The target is a Lacal_2735 family protein from Flavobacteriaceae. Its site is a helical surface mixing charged and hydrophobic side chains, and the binder is a nanobody, numbered sequentially rather than by an antibody scheme.

Target sequence: MNRIELIQLQLKKLSRRHKQLLERAYNYKQTDSALSDFFEFRAIKLLNKMNRLKYLSRDLHQEQPMA

Starting nanobody: QVQLVESGGGLVQPGGSLRLSCAASGFTFSSSGMTWVRQAPGKGPEWIAVIFRSGGTGRTDSTKGRFTISRDNAKNTLYLQMTSLKPEDTALYYCAKGERTRSGYYIDYRGPGTQVTVSS

Computed backbone of the complex, before any changes:
């Protein structure tokens, strides 16, 4: 599996985890706002990781001279 | 209409400090979670701090206790206190009003940003 394919696989895993964290944040929104905030913050940290991988993927794509 | 205007950026030496401000209008500021986001040229956006409606805050590991988010609801103003600045902190800094949607966390509104340049 080449480097770009590994990044795309990792992005799919992170996207699934991100949606799970948002679902938990939503589920606690009305019953435990501190816990909801905790899950939302963890989701924000995952977004940063995903953004780093997306930009790495774009950089690697630009360095591949194939059609 | 929502407006966010950042100020307080500039050129600063490594180890220096800056306080960024974000003036907000056009929405109920005290009812919104707010974030600071930075973006360096050629890199992705990075959420560096969040303040929730509850007053709770969060900071990402990349800033490791050097940046503090706060708000003054009476002045509709968001702040970012930056200390121990490093060259890698050089970026455009903007405040953002984020909304959770059915599809995920989303920056709905942001200001034009204020440039922070850390160089000797």

Every structure and binding effect here is computed, not measured. At the outset, the binder's framework residues Pro45 and Trp47 rest against target Tyr55 and Ile44, while CDR2 meets target Asp37, Glu40 and Phe41. Each variant mutates the reference, the best nanobody so far.

Problem. Binder Phe52 lies against target Asp37, Glu40 and Phe41. Arg100, in CDR3, forms a salt bridge with target Glu40 and a hydrogen bond with Ser36, but sits near the like-charged Lys29. Does p.Phe52Gly with p.Arg100Tyr hurt or help?

Solution. It hurts predicted binding. Tyr100 spreads across target Leu22, Ala25 and Tyr26, but Gly52 only grazes target Asp37. Losing the Phe52 ring probably outweighs the new packing.

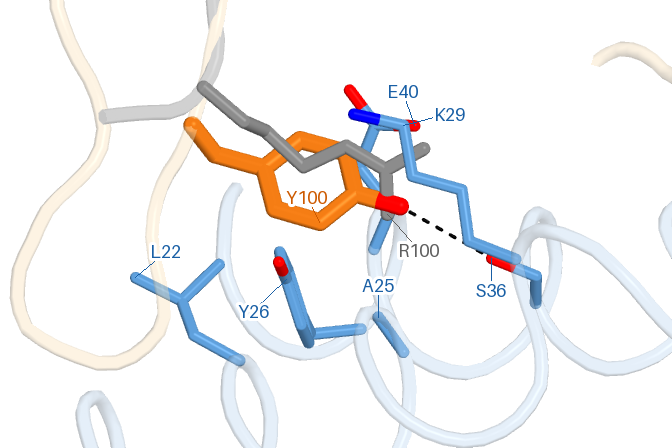
The p.Arg100Tyr mutation, old side chain gray and new orange, with target residues including Leu22, Tyr26 and Glu40 in blue. Throughout, dashed lines are the polar contacts of just the one model drawn; only those that persist from model to model count as bonds in the text.

Problem. Gly58, in CDR2, skims target Phe41, and Arg100 pairs with target Glu40. What would you expect from p.Gly58Met with p.Arg100His?

Solution. Expect roughly unchanged binding, so the reference stays. Met58 gains contact with target Phe41 as binder Phe52 loses it, and His100 trades polar bonds for packing against target Leu22 and Ala25. These exchanges may cancel.

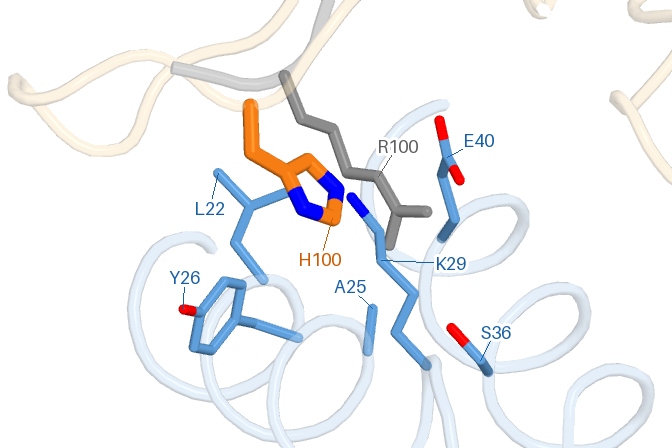
The p.Arg100His mutation beside target Leu22, Ala25 and Glu40.

Problem. Binder Ser54 hydrogen-bonds to target Asp37, and Gly58 brushes target Phe41. Is p.Ser54Asn with p.Gly58Tyr likely to strengthen binding?

Solution. No, it is predicted to weaken it. Tyr58 reaches target Phe41, but binder Val50 loses that contact. Asn54 also fails to keep the hydrogen bond, a plausible cost.

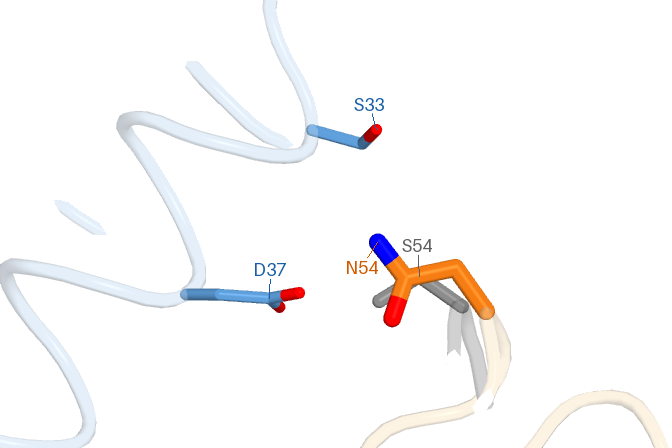
The p.Ser54Asn mutation near target Ser33 and Asp37.

Problem. Binder Phe52 covers target Asp37, Glu40 and Phe41, the last of which binder Arg59 hardly reaches. How should p.Phe52Tyr with p.Arg59Tyr compare with the reference?

Solution. Modelled binding is impaired. Tyr52 hydrogen-bonds to the target's Asp37 backbone but gives up Glu40 and Phe41, while Tyr59 remains peripheral. The added hydroxyl at 52 may pull the ring out of place.

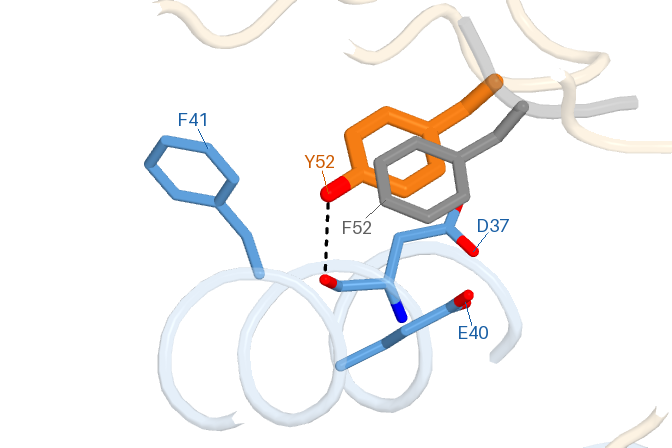
The p.Phe52Tyr mutation with target Asp37, Glu40 and Phe41.

Problem. Binder Ser54 bonds to target Asp37, and Gly104, in CDR3, grazes target Leu22. Is p.Ser54Asp with p.Gly104Pro a downgrade?

Solution. Yes, a large predicted downgrade. There is no reliable binding pose to inspect, but Asp54 could repel target Asp37, and proline could distort the loop.

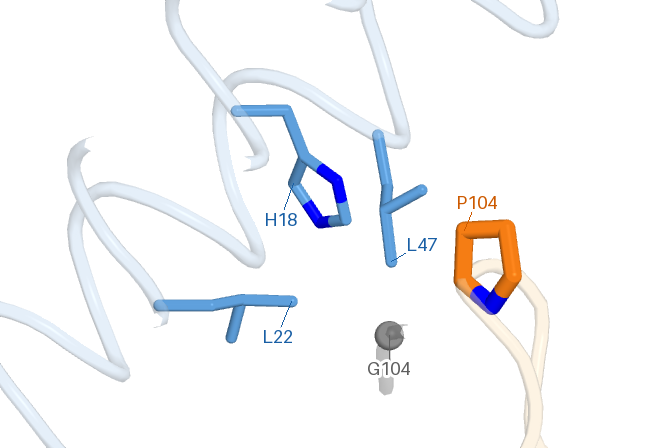
The p.Gly104Pro mutation, laid onto the reference pose, near target His18, Leu22 and Leu47.

Problem. Binder Arg59 skims target Phe41, while Arg100 bonds to target Ser36 and Glu40. Does p.Arg59Trp with p.Arg100His weaken the interaction?

Solution. Yes, the computed interaction weakens. Trp59 adds little, His100 packs only against target Leu22, and binder Arg53 comes near the positive target Lys29. The lost polar bonds seem to go uncompensated.

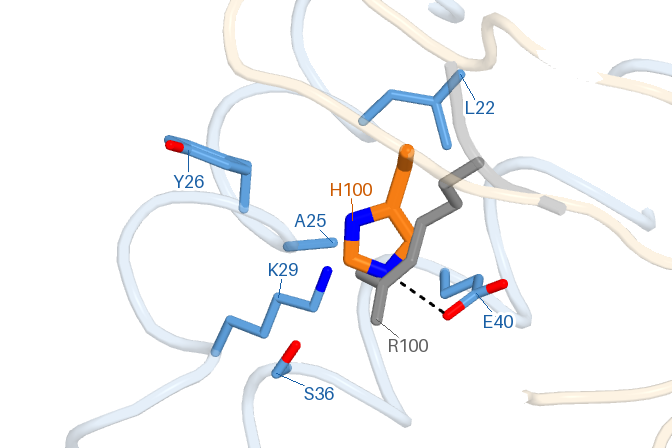
The p.Arg100His mutation with target Leu22, Lys29 and Glu40.

Problem. Binder Gly58 and Gly104 lightly touch target Phe41 and Leu22, respectively. Say whether p.Gly58Leu with p.Gly104Val hurts or helps.

Solution. It is predicted to hurt. Leu58 takes over target Phe41 from binder Phe52, and Val104 stays marginal. CDR3 gains contacts elsewhere, so the contacts do not readily explain the decline.

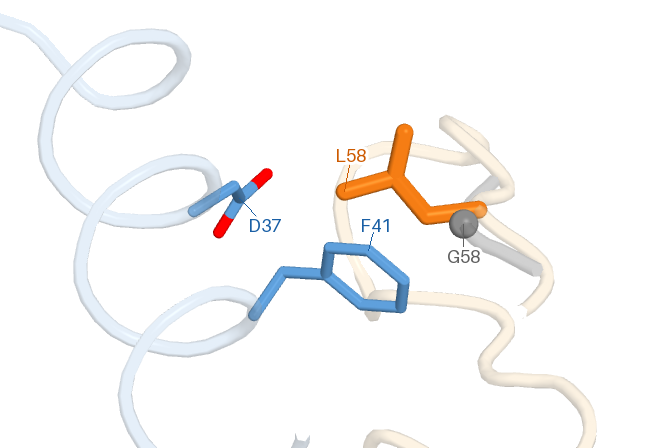
The p.Gly58Leu mutation beside target Asp37 and Phe41.

Problem. Binder Phe52 and Ser54 both engage target Asp37. What would you expect from p.Phe52Tyr with p.Ser54Tyr?

Solution. Expect much weaker binding. The nanobody cannot be placed with confidence; perhaps two tyrosines crowd this part of the helix.

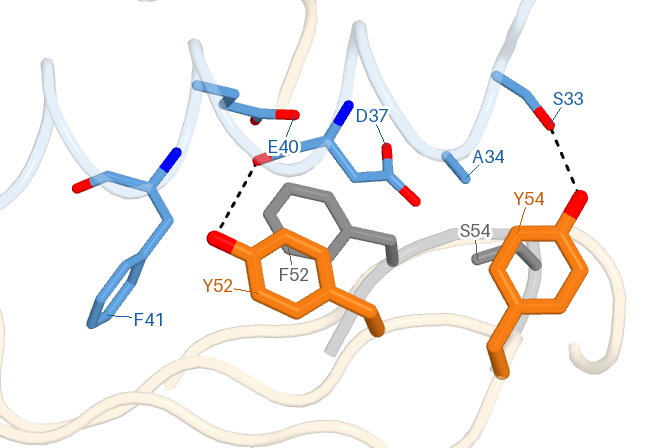
The p.Phe52Tyr and p.Ser54Tyr mutations near target Ser33, Asp37 and Phe41.

Problem. Binder Val50 sits against target Phe41 and Ile44, and Ser54 bonds to target Asp37. Is p.Val50Tyr with p.Ser54Asp likely to strengthen binding?

Solution. No, predicted binding weakens. The pose is uncertain, leaving excess bulk at 50 and charge repulsion at 54 as conjectures.

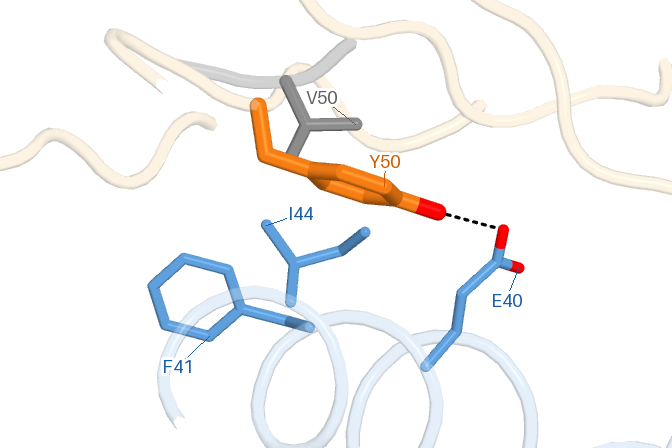
The p.Val50Tyr mutation with target Glu40, Phe41 and Ile44.

Problem. Binder Arg100 pairs with target Glu40, and Tyr105 brushes target Leu22. What is the expected outcome of p.Arg100Asn with p.Tyr105Asn?

Solution. Predicted binding is comparable to the reference, which stays. Neither asparagine makes much contact, but binder Trp47 and Tyr106 gain packing against target Asn48 and Ile44. The Arg100 salt bridge appears dispensable.

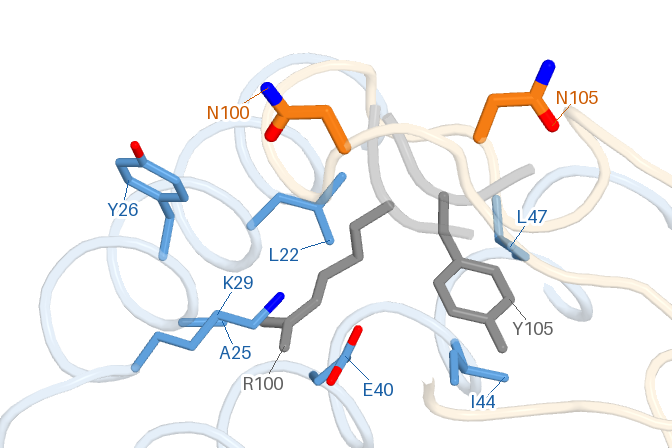
The p.Arg100Asn and p.Tyr105Asn mutations near target Leu22, Tyr26 and Glu40.

Problem. Binder Ser54 bonds to target Asp37, and Tyr105 just reaches target Leu22. Should p.Ser54Asp with p.Tyr105Lys count as a downgrade?

Solution. Yes, a severe one in the prediction, and no dependable pose emerges. All three Asp54 variants fare poorly, suggesting repulsion by target Asp37, though none isolates it.

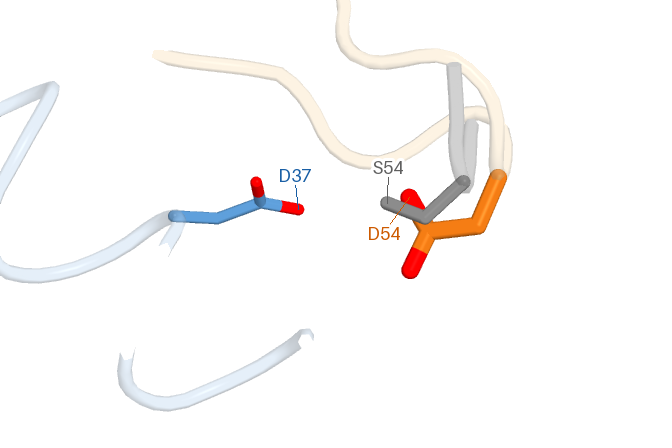
The p.Ser54Asp mutation beside target Asp37.

Problem. Binder Ser54 and Arg100 bond to target Asp37 and Glu40, respectively. Does p.Ser54Thr with p.Arg100Tyr weaken the interaction?

Solution. No, the modelled interaction tightens, and this variant becomes the reference. Thr54 keeps the hydrogen bond, while Tyr100 covers target Leu22, Ala25, Tyr26 and Glu40. That broad aromatic contact may pay off now that binder Phe52 is intact.

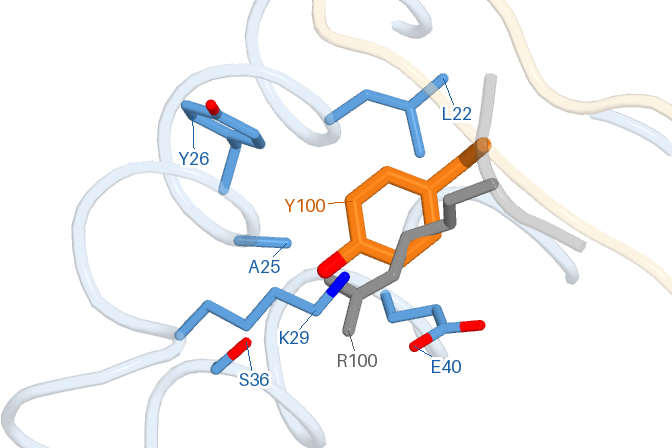
The p.Arg100Tyr mutation with target Leu22, Ala25, Tyr26 and Glu40.

Problem. Binder Thr101 grazes target Leu22, and Tyr105 now lies against target Leu22, Glu40 and Ile44. Does p.Thr101Ile with p.Tyr105Met hurt or help?

Solution. It greatly hurts predicted binding. CDR3 may change shape, but without a trustworthy pose the cause remains open.

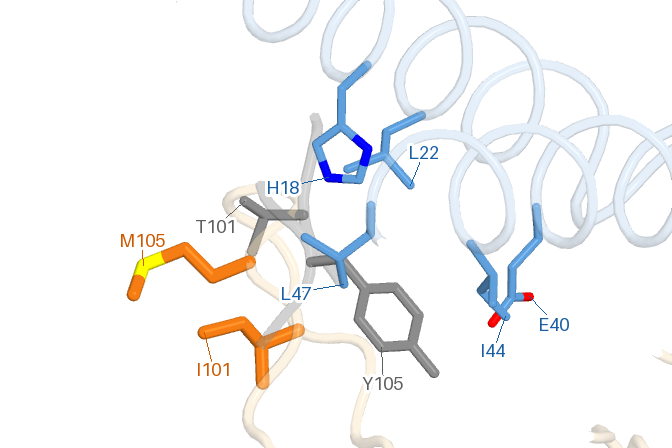
The p.Thr101Ile and p.Tyr105Met mutations, laid onto the reference pose, near target Leu22, Glu40 and Ile44.

Problem. Gly33, in CDR1, has no stable target contact, and binder Ser103 skims target Lys19. What would you expect from p.Gly33Lys with p.Ser103Glu?

Solution. Expect stronger binding; both mutations are carried forward. Lys33 forms a salt bridge with target Glu40, and Glu103 another with target Lys19. Complementary charges probably outweigh losses such as binder Val50's contact with target Ile44.

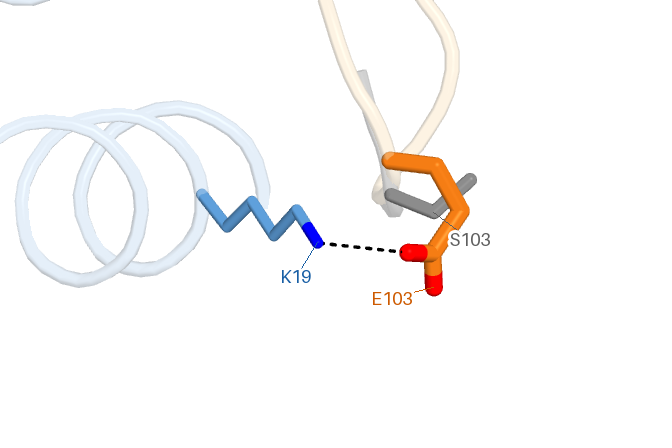
The p.Ser103Glu mutation beside target Lys19.

Problem. Gly56, in CDR2, makes no lasting contact, and binder Gly104 brushes target His18 and Leu22. Is p.Gly56Ser with p.Gly104Glu likely to strengthen binding?

Solution. Yes, predicted binding strengthens, and both join the reference. Ser56 only grazes target Asp37, and Glu104 target Leu22, so direct contacts explain little. Replacing flexible glycines might steady the loops, though the Pro104 and Val104 variants caution against generalizing.

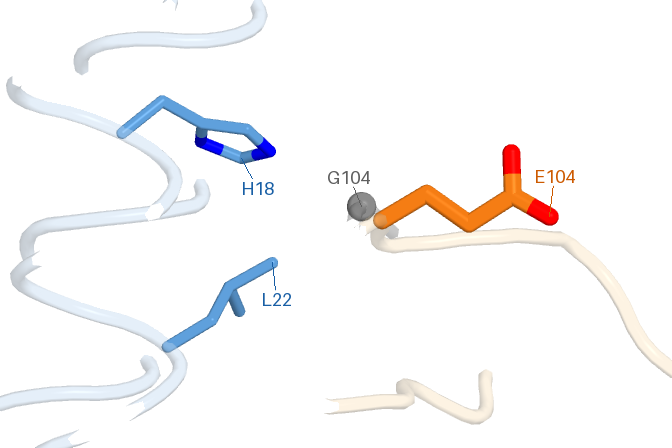
The p.Gly104Glu mutation near target His18 and Leu22.

Problem. Gly98, in CDR3, has no consistent target contact, while binder Tyr105 meets target Leu22, Glu40, Ile44 and Leu47. How should p.Gly98Thr with p.Tyr105Val compare with the reference?

Solution. Computed binding improves, and both are kept. Val105 settles against target His18, Leu22 and Leu47, and binder Arg102 against target Glu23. Compact valine may suit this leucine patch, while Thr98, still without a steady contact, could act through loop shape.

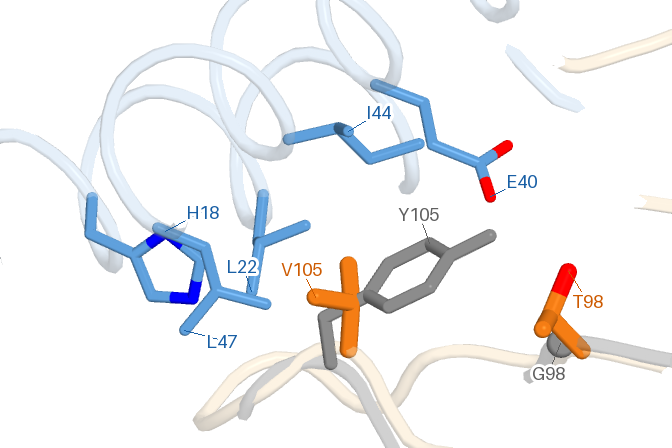
The p.Gly98Thr and p.Tyr105Val mutations with target His18, Leu22 and Leu47.

This variant is the best overall, with a confidently modelled interface and far better predicted binding than the start. It carries p.Gly33Lys, p.Ser54Thr, p.Gly56Ser, p.Gly98Thr, p.Arg100Tyr, p.Ser103Glu, p.Gly104Glu and p.Tyr105Val.

Final nanobody: QVQLVESGGGLVQPGGSLRLSCAASGFTFSSSKMTWVRQAPGKGPEWIAVIFRTGSTGRTDSTKGRFTISRDNAKNTLYLQMTSLKPEDTALYYCAKTEYTREEVYIDYRGPGTQVTVSS

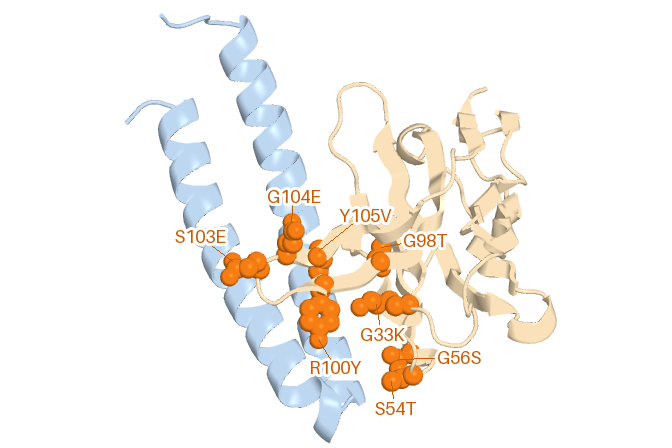
The final complex, target pale blue and binder pale orange, with side chains that differ from the start as orange spheres.

What, then, does this target want? Because mutations come in pairs, individual credit is tentative. The predictions favor keeping binder Pro45 and Trp47 along the target helix from Ile44 to Tyr55, valine at 50 and phenylalanine at 52 against target Phe41, and a small hydroxyl side chain at 54 for target Asp37. Around target Leu22, they favor an aromatic ring at binder position 100 and a compact hydrophobic residue at 105. They also favor matched charges, with binder Lys33, Arg102 and Glu103 facing target Glu40, Glu23 and Lys19. They disfavor replacing binder Phe52 or making position 54 acidic or bulky, and show no benefit from large hydrophobic residues at 58 or 59.